Interviewer: We start with a nanobody against an FG-GAP repeat protein from Streptomyces.

The target is: MYPGRTLHLESVRAGGGSSGRGGDGVINDFDKDGYGDIAIGTHKADNYTGRVCVWYGSASGPDRSARFTQATTGIADTPEADDAFGSSVSSGDINGDGYRDLAIGVDGEKLGNSPYAGGVEILYGSASGLSGKGSQWFTRSSPGVPGYPAEDDAFGGTVRLRDTDRDGKSDLYVTGNYSSVLLRGSAAGVTVQRAMTVDGDIIPGMLQ

The starting nanobody is: EVQLVESGGGLVQAGGSLRLSCVASGIDDPDGQMAWYRQPPGNERDWVATIFRDAADYADSVKGRFTVSRDNAKNTLYLQMNSLEPEDTATYYCWDNYYRIWGQGTLVTVSS

Structure prediction before any mutation:
């Protein structure tokens, strides 16, 4: 466990429990208490249903935790095998309120008759930390999201939050096998206005 | 059961105003994200405005003319539409992000 340290991102696709690292992770301040908090996605947990665990920092190190799954109130859909909730995580301030927010890939999500079509869940920070309240769910079926749901698209395989237009609000980059998508941050959360299809796998310079 | 019911649509001349309402039953997250979308005849559903906590955001095509608001005591989302143009003609839909549900829509027709 690496409380108070920058998580090492080279192992973002590693299985839970291998070499002591459980998957994708980020450090940020989700409850704005000035101490670093840790979110770790473990997409192989619970027969590839997946989960995200958060440890909130304090003056004496991490001292409380929360667990999020697709069964958590406000988080989209029913947990099913192979959904891989937490397959990728990234943090940033999407709505500009100073609380750090969390993007969560769910790249195994089935949509209608399209297995592994994928999706992305967004959790917003607050004084109480992250919760399912006010969360957003995006898939290729969401109005304004470029593309269409298709088998093995794996939308949400990589998620990254970065302020690409320097408006002080993190924008959301989401990979899929057909194309990648950039969605904008706004005061009211992630918006589909000015959504872009991105040629290639990753926009150059997209970092945590 | 959670339900969204829109009202307030109708026929209006260009330059006019309308106020749409969306009455929500069974909502238990007054800070949650709600939105208005619209579907012009023969077209896909387009985003119009979103409210989340105390903040709102608008599509560029309506910014400055439309205002989204809500009254949590009445469980009602509003869309005040001013300076209406024929291009605003559409069926307007209310969306609640927490429950992932749509209303049935209310038709707005803007004539010249």
């Amino acid at each position: 466990m690496y409380p108070g340290r920058t998580l090492h991102l080279e192992s973002v696709r590693a299985g839970g429990g291998s070499s002591g690292r459980g998957g994708d992770g980020v450090i940020n301040d989700f409850d704005k208490d000035g101490y670093g908090d840790i979110a770790i996605g473990t997409h192989k947990a619970d027969n590839y249903t997946g989960r995200v665990c958060v440890w909130y920092g304090s003056a004496s190190g991490p001292d409380r935790s929360a667990r999020f799954t697709q069964a958590t109130t406000g988080i989209a859909d029913t947990p099913e095998a192979d959904d891989a909730f937490g397959s990728s995580v990234s943090s940033g301030d999407i709505n500009g309120d100073g609380y750090r927010d969390l993007a969560i890939g769910v790249d195994g999500e089935k949509l209608g008759n399209s297995p592994y079509a994928g999706g992305v869940e967004i959790l917003y920070g607050s004084a109480s930390g992250l919760s399912g309240k006010g969360s957003q769910w995006f898939t290729r079926s969401s109005p304004g999201v470029p593309g269409y749901p298709a088998e093995d698209d794996a939308f949400g395989g990589t998620v990254r939050l970065r302020d690409t237009d320097r408006d002080g609000k993190s924008d959301l980059y989401v990979t899929g096998n057909y194309s990648s998508v950039l969605l904008r941050g706004s005061a009211a959360g992630v918006t589909v206005q000015r959504a872009m299809t991105v040629d290639g796998d990753i926009i150059p310079g997209m970092l945590q | 059961e959670v339900q969204l019911v829109e009202s307030g649509g109708g026929l209006v001349q260009a330059g006019g105003s309308l106020r749409l309402s969306c009455v929500a039953s069974g909502i238990d997250d007054p800070d949650g994200q709600m939105a208005w979308y619209r579907q012009p005849p023969g077209n896909e559903r387009d985003w119009v405005a979103t409210i989340f906590r105390d903040a709102a955001d608008y599509a560029d095509s309506v910014k400055g003319r439309f205002t989204v608001s809500r009254d949590n005591a009445k469980n009602t989302l509003y869309l005040q539409m001013n300076s209406l143009e024929p291009e605003d003609t559409a069926t307007y839909y209310c969306w609640d992000n927490y429950y992932r549900i749509w209303g049935q829509g209310t038709l707005v027709t803007v004539s010249s």

How does it sit?

Designer: Every structure and outcome here is a model's prediction, and none is an experimental finding. Numbering is sequential along each chain, with no antibody scheme.

The nanobody covers the target's Q136 to F138 strand and nearby loops. In CDR1, D29 meets target K133 and G134, while Q33 hydrogen-bonds to target Q136. CDR2's F52 rests on target Y124, G134 and A188. In CDR3, N97 lies against target Q136, and R100 pairs with target E121. Framework residues Y37 and W102 cover target P143.

Interviewer: What do F52Y and R100Y do in the first trial?

Designer: They bring a large predicted loss. One adds a hydroxyl to the ring beside target Y124; the other removes the charge that pairs with target E121. The variant cannot be placed reliably, so its contacts cannot tell us which matters.

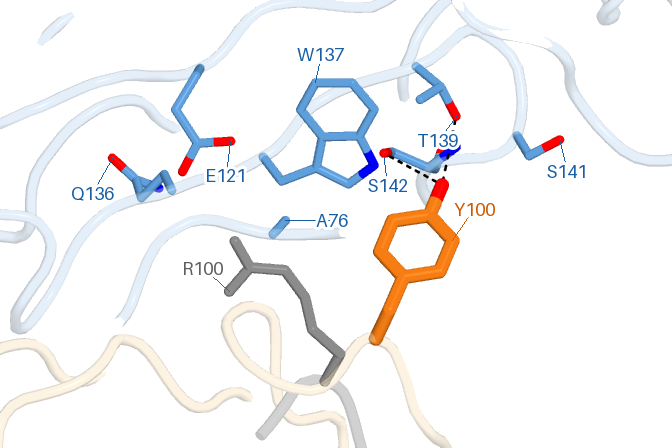
R100Y near target A76, E121 and W137, with the old side chain gray, the new one orange and target residues blue. Throughout, dashed lines are the polar contacts of just the one model drawn; a bond that most other predictions lack is treated as absent in the text.

Interviewer: And F52Y with D57L?

Designer: This is expected to be a much weaker binder than the start, again with no dependable placement. Leucine cannot make the aspartate's hydrogen bond to target S186. F52Y appears in both losses, which makes it a suspect, but it is never tried alone.

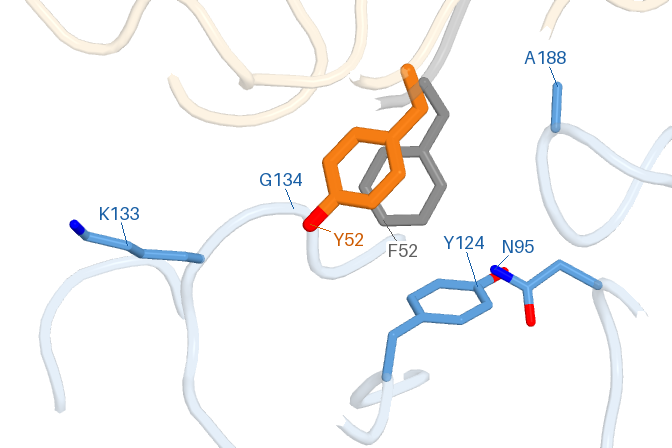
F52Y laid onto the earlier design's pose, near target Y124, G134 and A188.

Interviewer: What about D29E and A56G?

Designer: The modelled interface deteriorates, so the starting design stays. The longer glutamate loses D29's hydrogen bond to the target's G134 backbone and only grazes target K133. Binder position 56 hardly engages either way, while binder Y58 and D60 lose backbone bonds to target Q193.

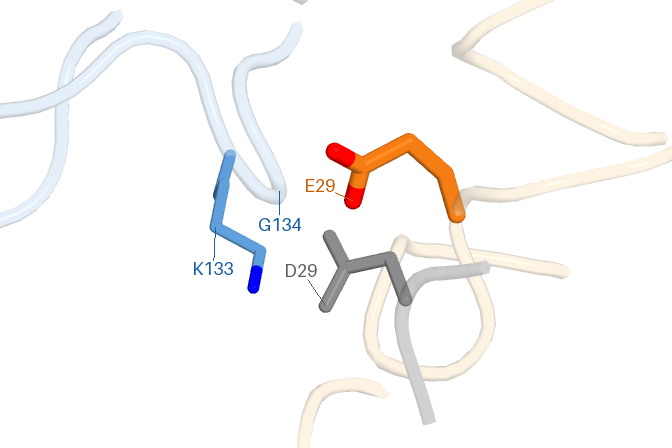
D29E beside target K133 and G134.

Interviewer: How do D28T and R100H fare?

Designer: They are a predicted gain and become the best design so far. R100's salt bridge to target E121 goes, but histidine hydrogen-bonds to the target's W137 backbone and S142, and lies against its T139. The nanobody shifts, bringing its W95 onto target P143. Binder position 28 makes no lasting contact, so I suspect the compact polar ring suits this strand, though the mutations are not separated.

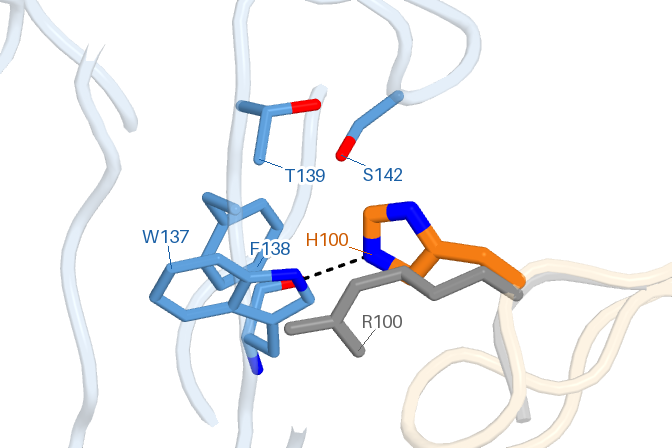
R100H near target W137, T139 and S142, with the old binder laid onto the new pose.

Interviewer: From there, D29H and F52W?

Designer: The modelled interface improves, and both are kept. Tryptophan retains phenylalanine's contacts with target Y124 and A188, reaches target N95 and G189, and hydrogen-bonds to the target's G134 backbone. Its larger ring and NH donor plausibly explain the fit. Meanwhile, histidine trades the aspartate's bond to target G134 for one to G132, so credit may be shared.

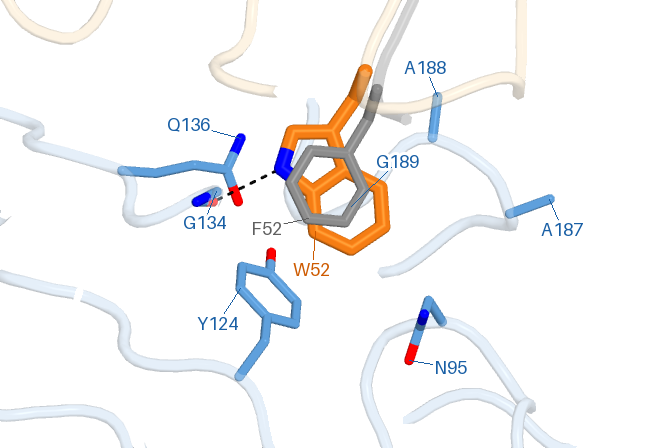
F52W among target N95, Y124, G134 and A188.

Interviewer: What happens with T28D, H29D and W52N?

Designer: That variant is inferior by the score. Asparagine bonds to the target backbone at G134 and A188 but gives up tryptophan's packing against target N95, Y124 and G189. Polar bonds may not replace that broad surface. Binder D29 also merely brushes target G74, while D28 stays unengaged.

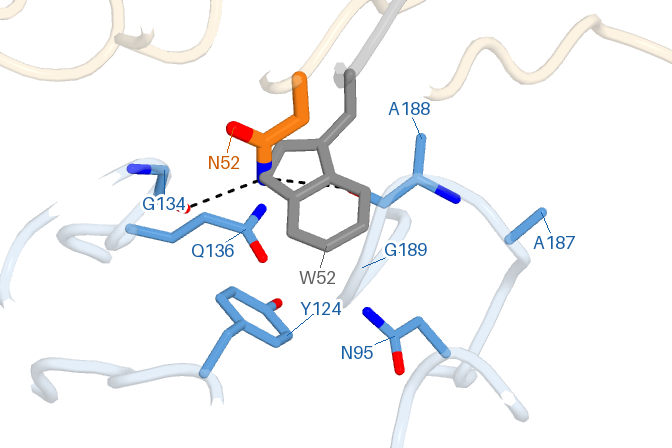
W52N near target Y124, G134 and A188.

Interviewer: And W95F with N97H?

Designer: The pair is predicted to be very harmful. Phenylalanine still rests on target P143, as tryptophan does. Histidine, however, loses asparagine's packing against target Q136 and its bond to the target's W137 backbone. The ring may be too bulky to lie along the strand here.

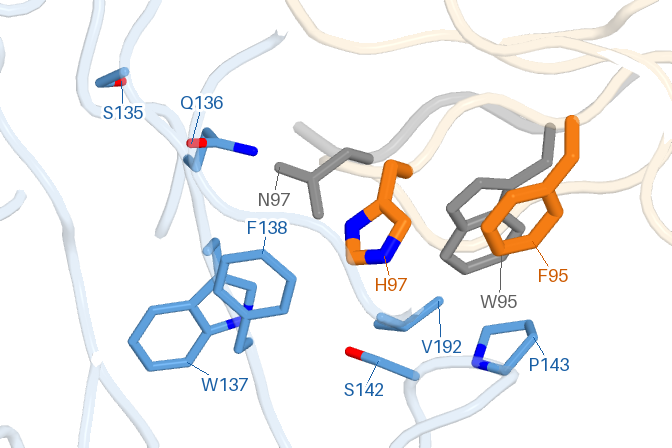
N97H and W95F near target Q136, W137 and P143.

Interviewer: What do P30S, A55D and Y98F give?

Designer: Together they are predicted to be harmless, but are not adopted. Binder S30 gains a backbone bond to target G134, while D55 loses alanine's contact with target A188. Phenylalanine keeps tyrosine's packing along target G74 to A76, without its bond to I75. These changes may cancel.

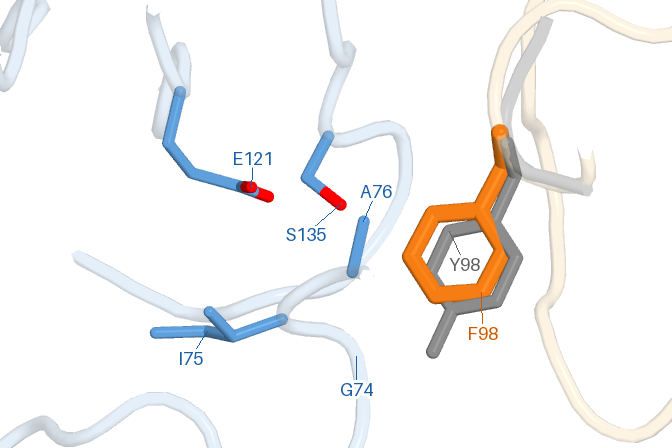
Y98F beside target G74, I75 and A76.

Interviewer: How about R53F and Y98Q?

Designer: They come out about level by the score, and neither is kept. Phenylalanine settles against target K133 and G134, replacing a loosely engaged arginine. Glutamine exchanges tyrosine's ring packing for hydrogen bonds to target G74 and S135, although binder H29 loses its earlier contacts. Binder position 98 apparently need not be aromatic.

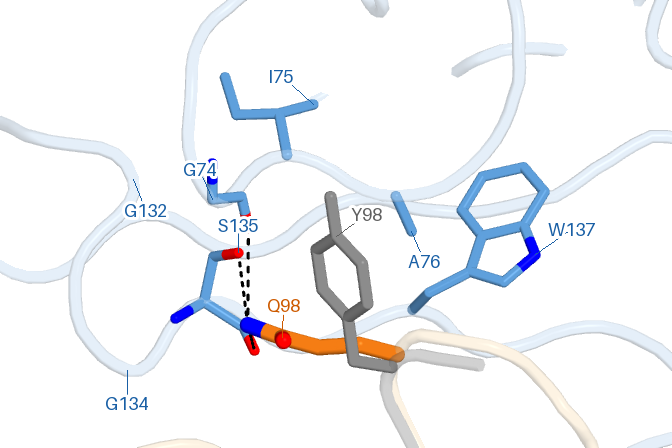
Y98Q near target G74, A76 and S135.

Interviewer: What follows from A55P and N97S?

Designer: A large predicted loss, with no trustworthy pose to inspect. Proline could distort CDR2 where alanine meets target A187 and A188, and serine may be too short to reach the target's W137 backbone. Both explanations are conjecture.

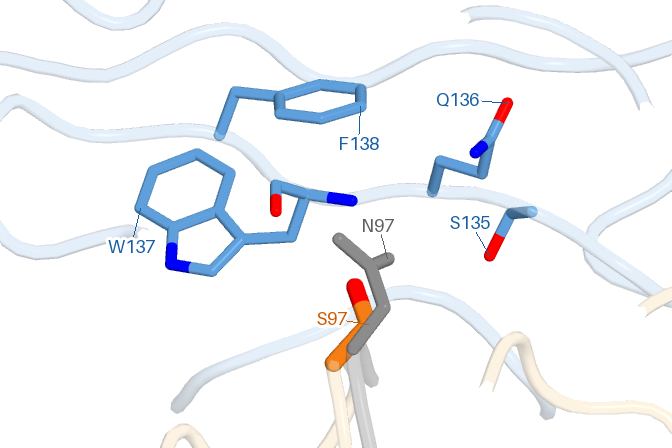
N97S near target S135, Q136 and W137.

Interviewer: And W95Y with N97H?

Designer: The modelled interface deteriorates sharply. Tyrosine preserves the contact with target P143, but histidine again loses the hold on target Q136 and only skims W137. With two different rings at binder position 95 giving the same outcome, N97H looks the likelier cause, though both variants also lack the tryptophan.

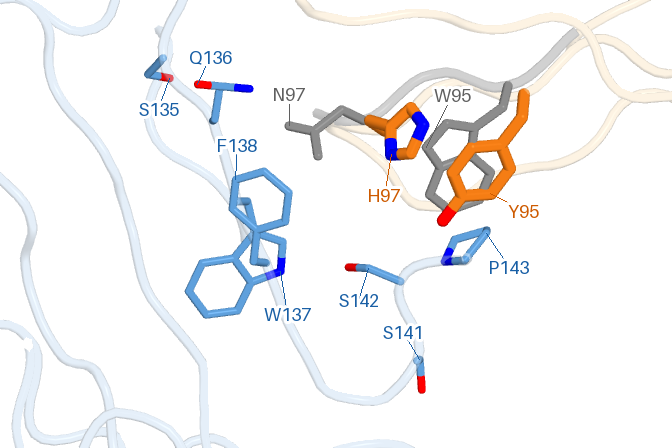
N97H and W95Y near target Q136, W137 and P143.

Interviewer: What about W52F and H100R?

Designer: The result is far inferior by the score. Both mutations restore starting residues, and the nanobody shifts. Arginine regains its salt bridge to target E121, but histidine's bonds to target W137 and S142 disappear, as does tryptophan's to target G134. The charge pair seems unable to compensate.

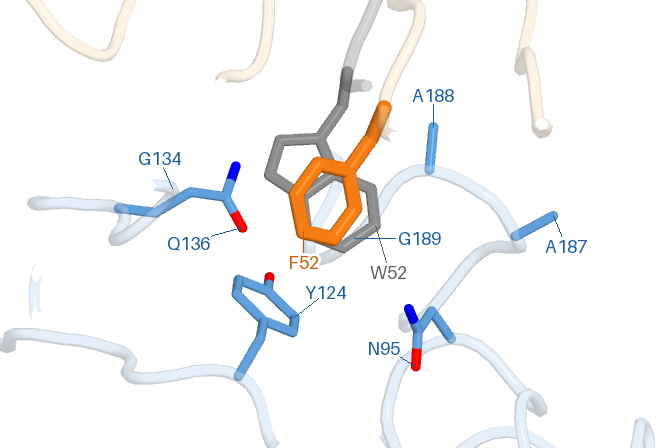
W52F among target N95, Y124, G134 and A188.

Interviewer: How do T28I, H29D and Y99H compare?

Designer: There is essentially no predicted change, so the best design so far stands. Binder positions 28 and 99 have no stable contacts before or after. Aspartate bonds to the target backbone at G134 where histidine uses G132, suggesting that either can serve this loop.

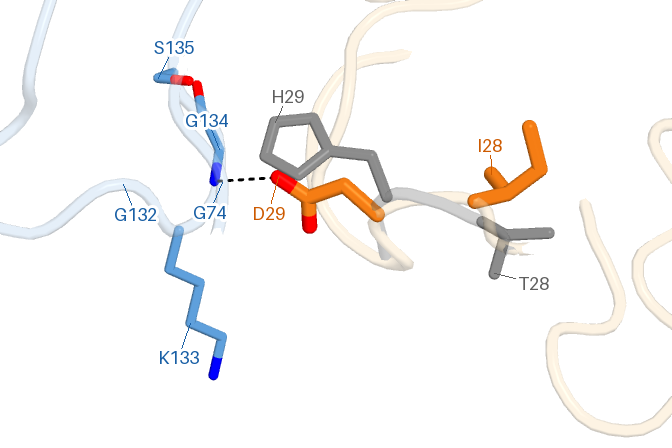
H29D and T28I, with target G132, K133 and G134.

Interviewer: And W52L with A55T?

Designer: That is expected to be a much weaker binder. Leucine still touches target Y124 and A188, but misses target N95 and G189 and has no side-chain donor for target G134. Threonine also loses alanine's contact with target A188. Hydrophobicity alone seems insufficient at binder position 52, though either mutation could contribute.

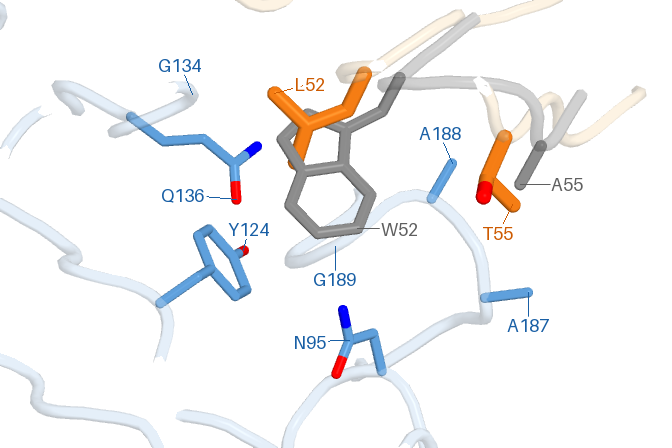
W52L and A55T near target Y124, G134, A187 and A188.

Interviewer: What do H29D, A56T and Y98K do?

Designer: This variant is expected to be a stronger binder, and all three are carried forward. Lysine loses tyrosine's bond to target I75 but hydrogen-bonds to the target's S135 and its G74 and G132 backbones, while packing against target A76. A long, flexible donor can plausibly link both loops. Binder D29 returns to target K133 and G134, and T56 has no steady contact. Since H29D appears earlier without a gain, lysine is the likeliest contributor, though it is not isolated.

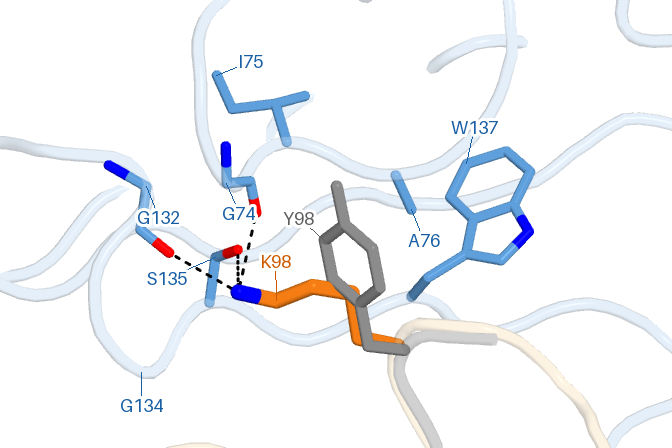
Y98K among target G74, A76, G132 and S135.

Interviewer: And D29E, D31G and N97I?

Designer: They are predicted to be very harmful, and no reliable placement emerges. Both binder aspartates normally lie against target K133, and isoleucine lacks the amide that asparagine offers the target's strand. Any of the three could be responsible.

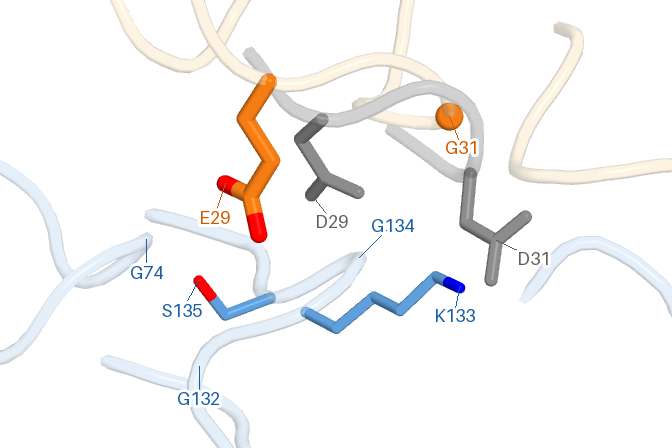
D29E and D31G near target K133, G134 and S135.

Interviewer: Which design is best overall?

Designer: The one carrying D28T, F52W, A56T, Y98K and R100H, with position 29 back at aspartate. It is far superior to the start by the score, and its interface is confidently predicted.

Its sequence is: EVQLVESGGGLVQAGGSLRLSCVASGITDPDGQMAWYRQPPGNERDWVATIWRDATDYADSVKGRFTVSRDNAKNTLYLQMNSLEPEDTATYYCWDNKYHIWGQGTLVTVSS

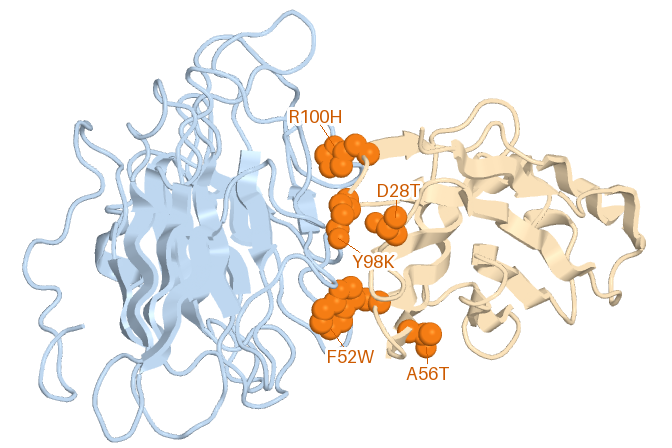
The whole final complex, with the target pale blue, the binder pale orange and side chains that differ from the start as orange spheres.

Interviewer: What does this target want from a binder?

Designer: The predictions favor side chains that pack closely while hydrogen-bonding to exposed target backbone. On the binder, that means tryptophan at 52 for target Y124 and G134, asparagine at 97 and histidine at 100 along target Q136 to S142, and lysine at 98 between the target's G74 and G132 loops. Aspartate or histidine suits binder position 29, and the aromatic Y37, W95 and W102 cover target P143.

They disfavor shrinking binder W52, replacing N97, lengthening D29 to glutamate, or restoring R100 for its salt bridge. These preferences are inferred from combined mutations, but every trial that replaces binder N97 brings a large predicted loss.